# Fitting a minibinder to a Pseudomonas AsnC family protein

The target, an AsnC family protein from Pseudomonas (possibly one domain of it): MPKYSKIEPYDWLLGQCYDRIVAYLAGTTTNAVQIRRANKGIPPFSDDKAISKPYDLLLGTMSDVALAKIFCVTAYEIGRRRRLLQVDIYEPRQGLKLEDFDHLLPTTSNAEIARRAGCSRQAVAQRRKRLNCAKPVLP

The starting binder, 92 residues long: SKEKFYKELESIFIAAKIIRRLGGKGANKDNPLVKLLFADGENSWDLVFEYVFETLSNLHKLSDEEKKKLRAKARKIADKIVKEDKKERAKQ

The site includes a nonpolar stretch formed by target P54, L57, L58, M62, I70 and F71, which faces binder helix 1. The following binder loop meets target T61 and Y90, helix 2 reaches target W12, and helix 3 runs past target Y18, R20, Y24, L25 and I51.

All structures and binding outcomes here are computed predictions, not measurements. Each design edits the running best, initially the starting binder. Residues belong to the binder unless marked as the target's.

## Helix 1, the loop and helix 3

Design 1 makes A15->Y and K25->L. A15 rests against target L58 and M62, and the K25 backbone hydrogen-bonds to target Y90. Were the binder to carry both edits, how would it fare?

Result: Likely far worse than the running best. No reliable bound structure emerges. Tyrosine may be too large for the space alanine fills, though the loop edit could also be responsible.

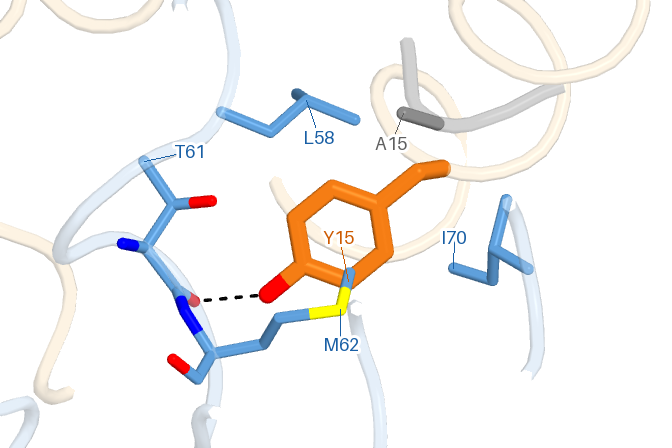
A15->Y beside target L58, T61, M62 and I70, with the old side chain gray, the new one orange and target residues blue. The close-ups each come from a single predicted structure, whose polar contacts are dashed; the text goes by what most predictions agree on, which may be fewer bonds.

Design 2 makes A27->E, N28->M and N58->D. A27 touches target T61, N28 grazes target G60 and V87, and N58 hydrogen-bonds to target Y18. Is the effect on affinity positive, negative or null?

Result: Strongly negative, by prediction. The binder cannot be placed with confidence. One possible cost is stripping water from two new carboxylates at the interface.

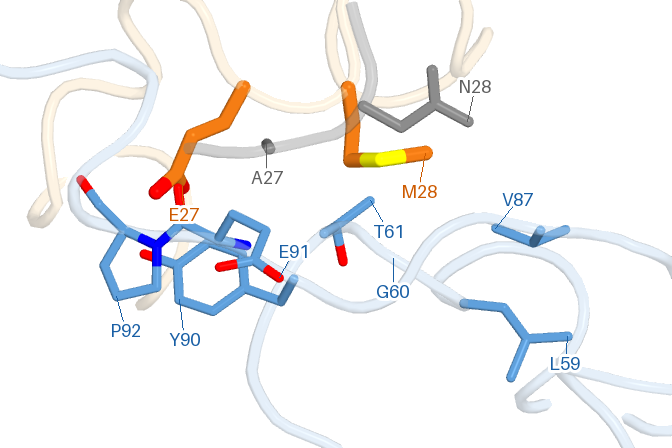
A27->E and N28->M, laid onto the earlier design's pose, near target G60, T61, V87 and Y90.

Design 3 makes S11->A in helix 1 and T55->N in helix 3. S11 touches target F71, and T55 touches target I51 and L57. Does the pair compromise binding?

Result: No, it is a predicted improvement, and both edits carry forward. A11 keeps target F71, N55 keeps only target L57, and I12 and L56 gain contact with target P54. Alanine favors helices and plausibly suits an aromatic neighbor better than serine, but neither edit is tested alone.

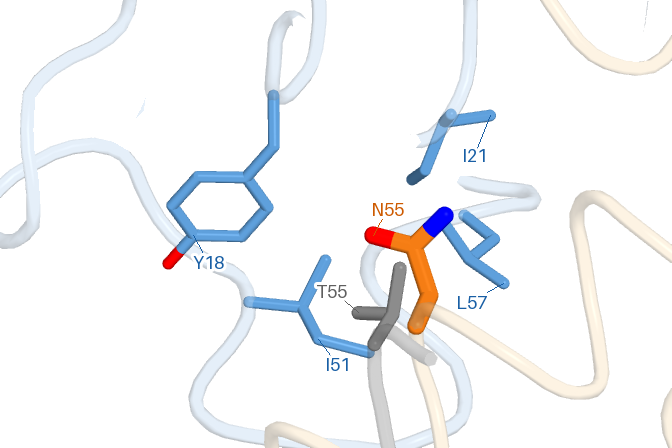
T55->N among target Y18, I21, I51 and L57.

## Helices 2 and 3 and the adjoining loop

Design 4 makes P32->W and L56->Y. P32, in helix 2, brushes target W12, L13 and Q16, while L56, in helix 3, rests on target P54. What is the expected affinity change?

Result: A large predicted decrease, with no dependable binding arrangement. The bulky rings may crowd the interface, and losing proline may alter the start of helix 2.

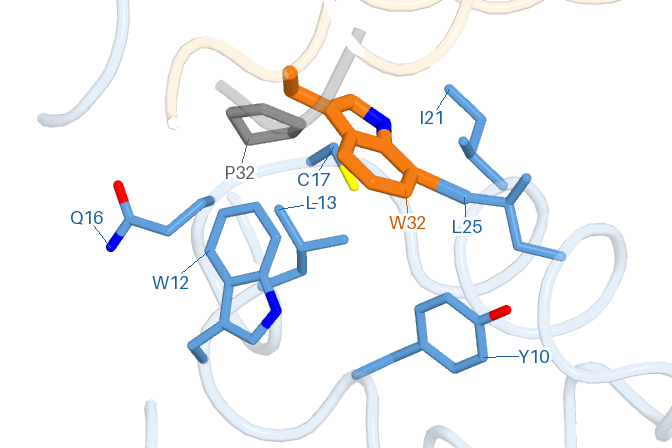
P32->W near target Y10, W12, L13 and Q16.

Design 5 makes E50->R and L59->E, both in helix 3. E50 touches target Y24, and L59 lies along target I51, S52, K53 and P54. Is this something I'd regret ordering, binding-wise?

Result: No, predicted binding improves, and this becomes the running best. R50 lies against target Y24 and L25 and hydrogen-bonds to the backbone of that tyrosine. E59 keeps target I51 and S52. P32 settles against target W12 and L13, although E54 loses its salt bridge to target R20. Arginine's long stem may cover the nonpolar patch better, and glutamate may suit the nearby positive charge of target K53.

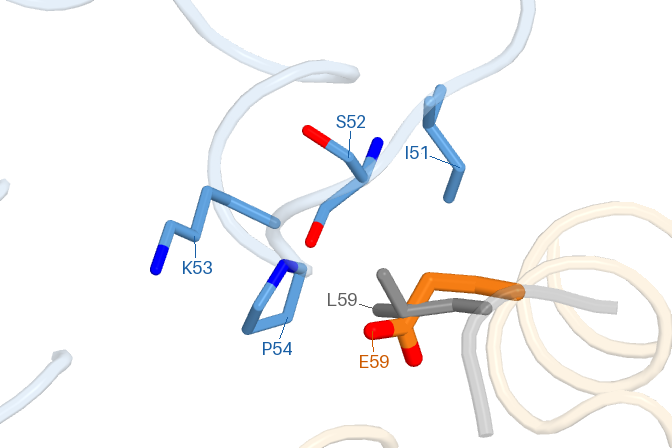
L59->E beside target I51, S52, K53 and P54.

Design 6 makes N28->D, V52->I and Q92->F. N28 skims target G60 and T61, V52 only just reaches target L57, and the terminal Q92 has no lasting contact. How would a binder with these edits fare?

Result: Likely worse than the running best. Each new residue is as marginal to the interface as the old one, while I12 gains target L57 and I19 gains target T61. The contacts do not explain the decline.

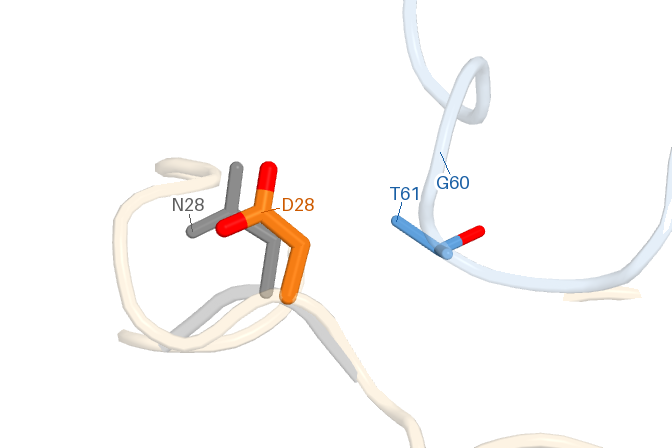
N28->D next to target G60 and T61.

Design 7 makes E8->V, N31->E and E54->L. E8 touches target P54, and E54 touches target I21 and Y24. In the loop, N31 leans on target T61 and hydrogen-bonds to the backbone of target L57. Is the effect on affinity positive, negative or null?

Result: The predicted effect is strongly negative, and the binder's placement is uncertain. Unlike asparagine, glutamate has no side-chain donor for a backbone carbonyl, which may matter here, but the other edits could contribute.

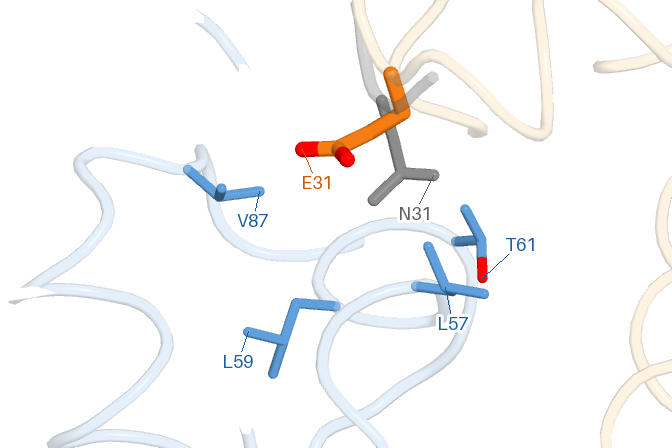
N31->E near target L57, L59, T61 and V87.

## Around target Y24, L25 and T61

Design 8 makes I14->F, K29->P and R50->I. I14 touches target I70, K29 touches target L96, and R50 contacts target Y24 and L25, with a hydrogen bond to the former's backbone. Do these edits compromise binding?

Result: No, modelled binding improves, and all three carry forward. F14 stays on target I70, P29 makes no steady contact, and I50 covers target Y24 and L25 without the hydrogen bond. L47 regains target L25, and D64 forms a salt bridge with target R20. Isoleucine plausibly suits the nonpolar patch and proline may stiffen the loop, but the credit cannot be divided.

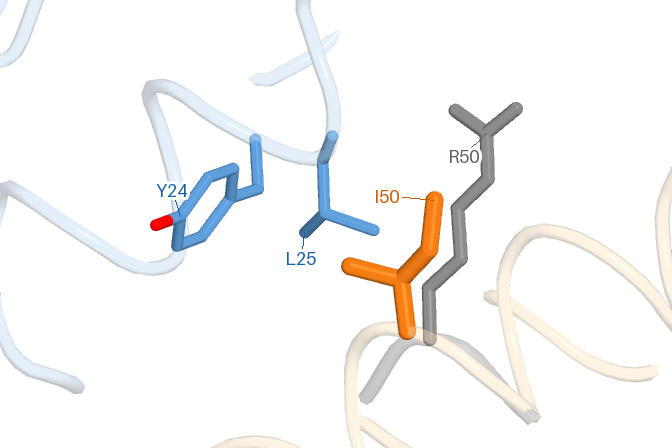
R50->I against target Y24 and L25.

Design 9 makes A27->T, L33->M and I50->A. A27 sits on target T61, L33 lightly brushes target L57 and L58, and I50 covers target Y24 and L25. What affinity change is expected?

Result: A predicted decrease. T27 adds a hydrogen bond to the backbone of target T61, and M33 meets target L58 more fully. However, A50 scarcely reaches target L25, and the bridge from D64 to target R20 disappears. Uncovering the nonpolar patch may outweigh the gains.

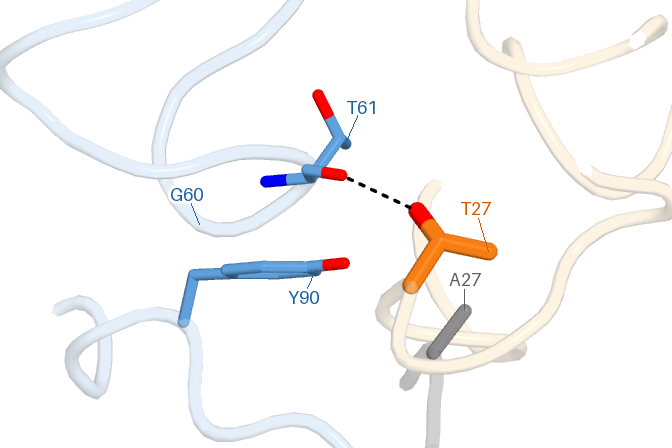
A27->T beside target G60, T61 and Y90.

## Around target I51, L57 and F71

Design 10 makes D30->S and N55->R. D30, in the loop, has no consistent target partner, while N55 touches target L57. Would I regret ordering this one?

Result: Probably; predicted binding gets far worse. S30 remains unengaged. R55 touches target Y18, I51 and L57, forms a salt bridge with target D47 and hydrogen-bonds to the backbone of target K49. Yet the binder shifts, P32 loses target W12 and L13, and L36 loses target W12. Accommodating arginine may pull helix 2 from its seat.

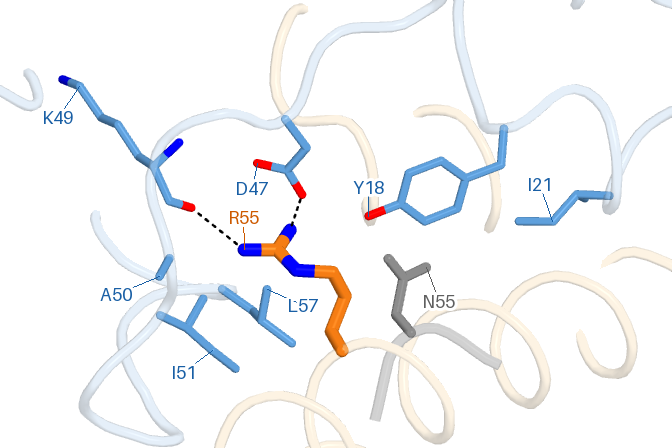
N55->R among target Y18, D47, K49, I51 and L57.

Design 11 makes A11->K and K67->A. A11 touches target F71, and K67, in helix 4, sits near the like charge of target R20. Were the binder to carry these, how would it compare?

Result: Likely on par with the running best, which is kept. K11 touches target I70 and F71, and A67 makes no regular contact. Position 11 may have room for a flexible chain, or a cost there may cancel relief from repulsion at position 67.

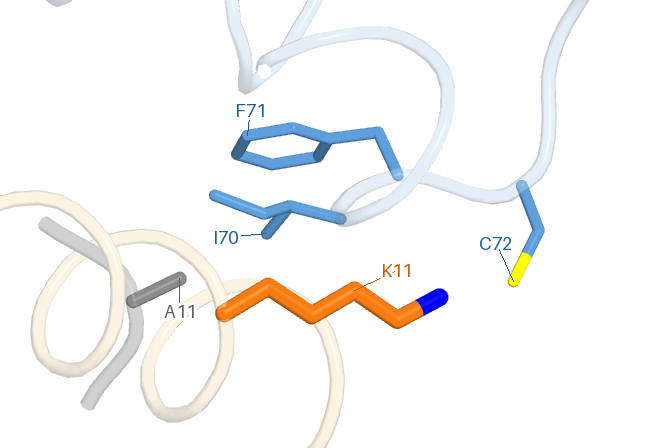
A11->K beside target I70, F71 and C72.

Design 12 makes G26->Y, A27->T and N55->V. G26 grazes target G60, Y90, E91 and P92, A27 touches target T61, and N55 touches target L57. Is the effect on affinity positive, negative or null?

Result: Strongly negative, as computed, with no trustworthy complex to inspect. Glycine permits tight turns and close approach, so tyrosine may distort the loop, although its share of the loss is unknown.

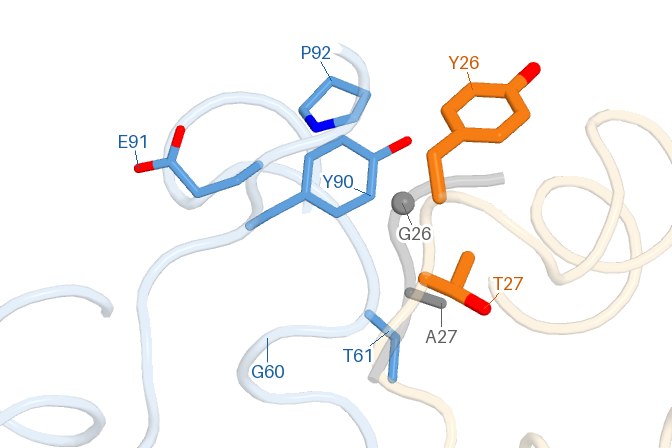
G26->Y and A27->T, laid onto the earlier design's pose, near target G60, T61, Y90, E91 and P92.

## From target W12 and L25 to P54

Design 13 makes L47->R and Y51->K in helix 3. L47 rests on target L25, and Y51 on target C17 and L57. Does this compromise binding?

Result: Yes, severely, according to the prediction, which finds no convincing docked arrangement. A likely reason is that both edits bring charges onto nonpolar surface that cannot compensate for the water they shed.

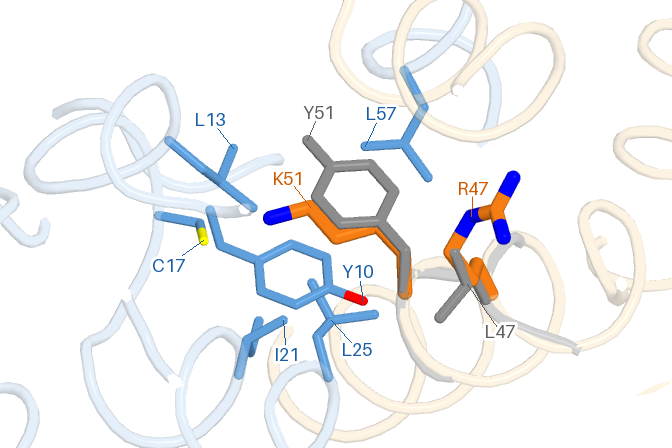
L47->R and Y51->K, laid onto the earlier design's pose, near target L13, C17, I21, L25 and L57.

Design 14 makes E8->D in helix 1 and K35->F in helix 2. E8 touches target P54, and K35 lies against target W12. What is the expected affinity change?

Result: A large predicted decrease. D8 retains target P54, and F35 reaches target Y10, W12 and L13, but L36 loses target W12 and D64 loses its bridge to target R20. The new ring may displace its neighbor, and aspartate supports a helix less well than glutamate.

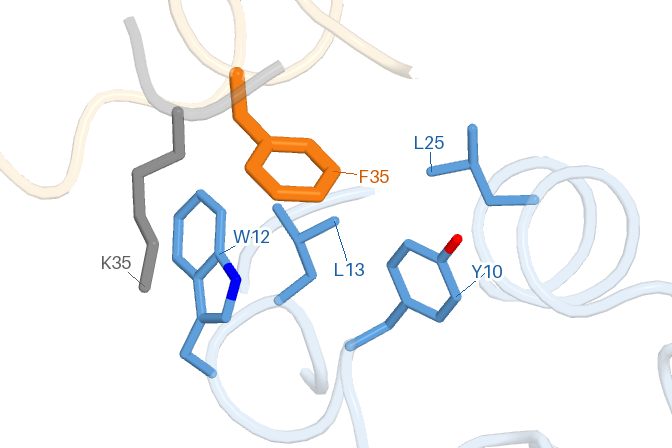
K35->F among target Y10, W12, L13 and L25.

Design 15 makes E8->S and I50->T. E8 meets target P54, and I50 meets target Y24 and L25. Is this an order I'd regret?

Result: Probably; computed binding is far worse. Both new residues keep the same partners, and E59 gains target K53, so the contacts alone give no explanation. Threonine may cover the nonpolar patch less well than isoleucine, and serine may weaken helix 1.

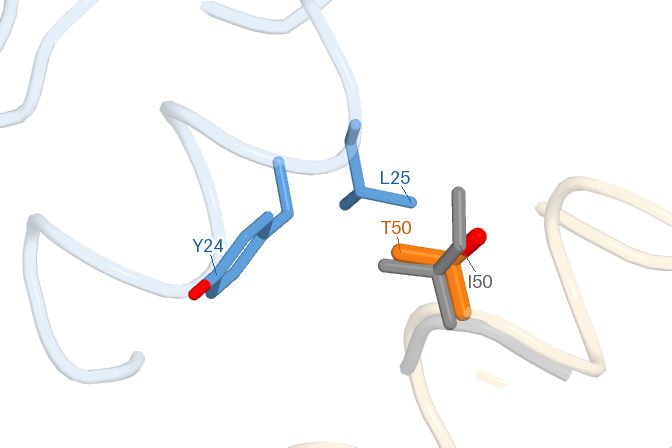
I50->T against target Y24 and L25.

Design 16 makes L47->I and E59->K, toward opposite ends of helix 3. L47 touches target L25, and E59 touches target I51 and S52. How would the binder fare with these?

Result: Likely far worse than the running best. I47 hardly reaches target L25, and L36 loses it. K59 extends along target I51, S52, K53 and P54. Altered branching may loosen the nonpolar cluster, while the new lysine may be repelled by target K53.

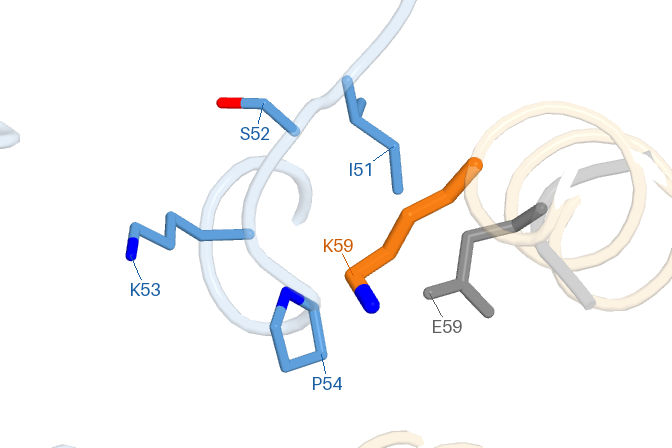
E59->K beside target I51, S52, K53 and P54.

Design 17 makes K35->E and L36->R in helix 2. Both old residues touch target W12, and L36 also touches target L25. Do the edits compromise binding?

Result: Yes, predicted binding suffers greatly, and the bound geometry is unresolved. Arginine probably fits poorly between two hydrophobic side chains, though the charge reversal at position 35 may also count.

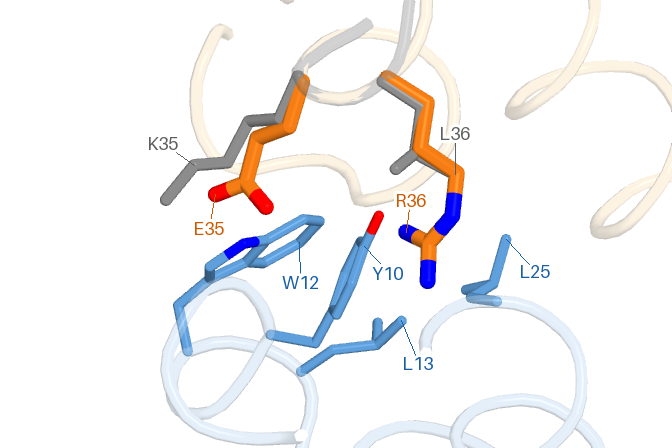
K35->E and L36->R, laid onto the earlier design's pose, near target Y10, W12, L13 and L25.

## The whole interface

Design 8 is the overall best, with a confidently modelled interface and far better predicted binding than the start. It carries S11->A, I14->F, K29->P, E50->I (by way of arginine), T55->N and L59->E.

Its sequence: SKEKFYKELEAIFFAAKIIRRLGGKGANPDNPLVKLLFADGENSWDLVFIYVFENLSNEHKLSDEEKKKLRAKARKIADKIVKEDKKERAKQ

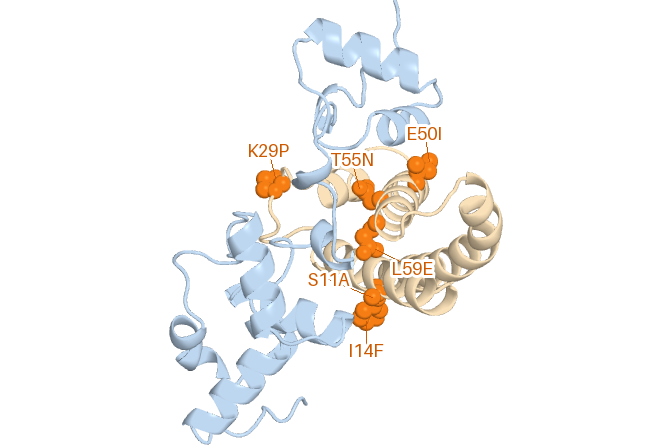
The final complex, with the target pale blue, the binder pale orange and side chains that differ from the start as orange spheres.

Because every design combines edits, preferences at single positions remain inferences. The predictions favor a closely fitted nonpolar face. On helix 1, A11, I12, F14, a small A15, I18 and I19 cover target L58, M62, I70 and F71. P32, L36, L47 and a sizeable hydrophobic residue at 50 cover target W12, L13, Y24 and L25, while Y51 meets target C17 and L57.

Around this face, they favor small residues at 26 and 27, hydrogen bonds from N31 and the K25 backbone, glutamate at 8 and a compact asparagine at 55. Acidic residues at 59 and 64 appear to suit the surroundings of target K53 and R20.

They disfavor charges at 36, 47 and 51, lysine at 59, shrinking position 50, and new aromatic rings at 15, 26, 32, 35 or 56. They also favor keeping helix 2 seated on target W12 and L25 over adding contacts at its expense.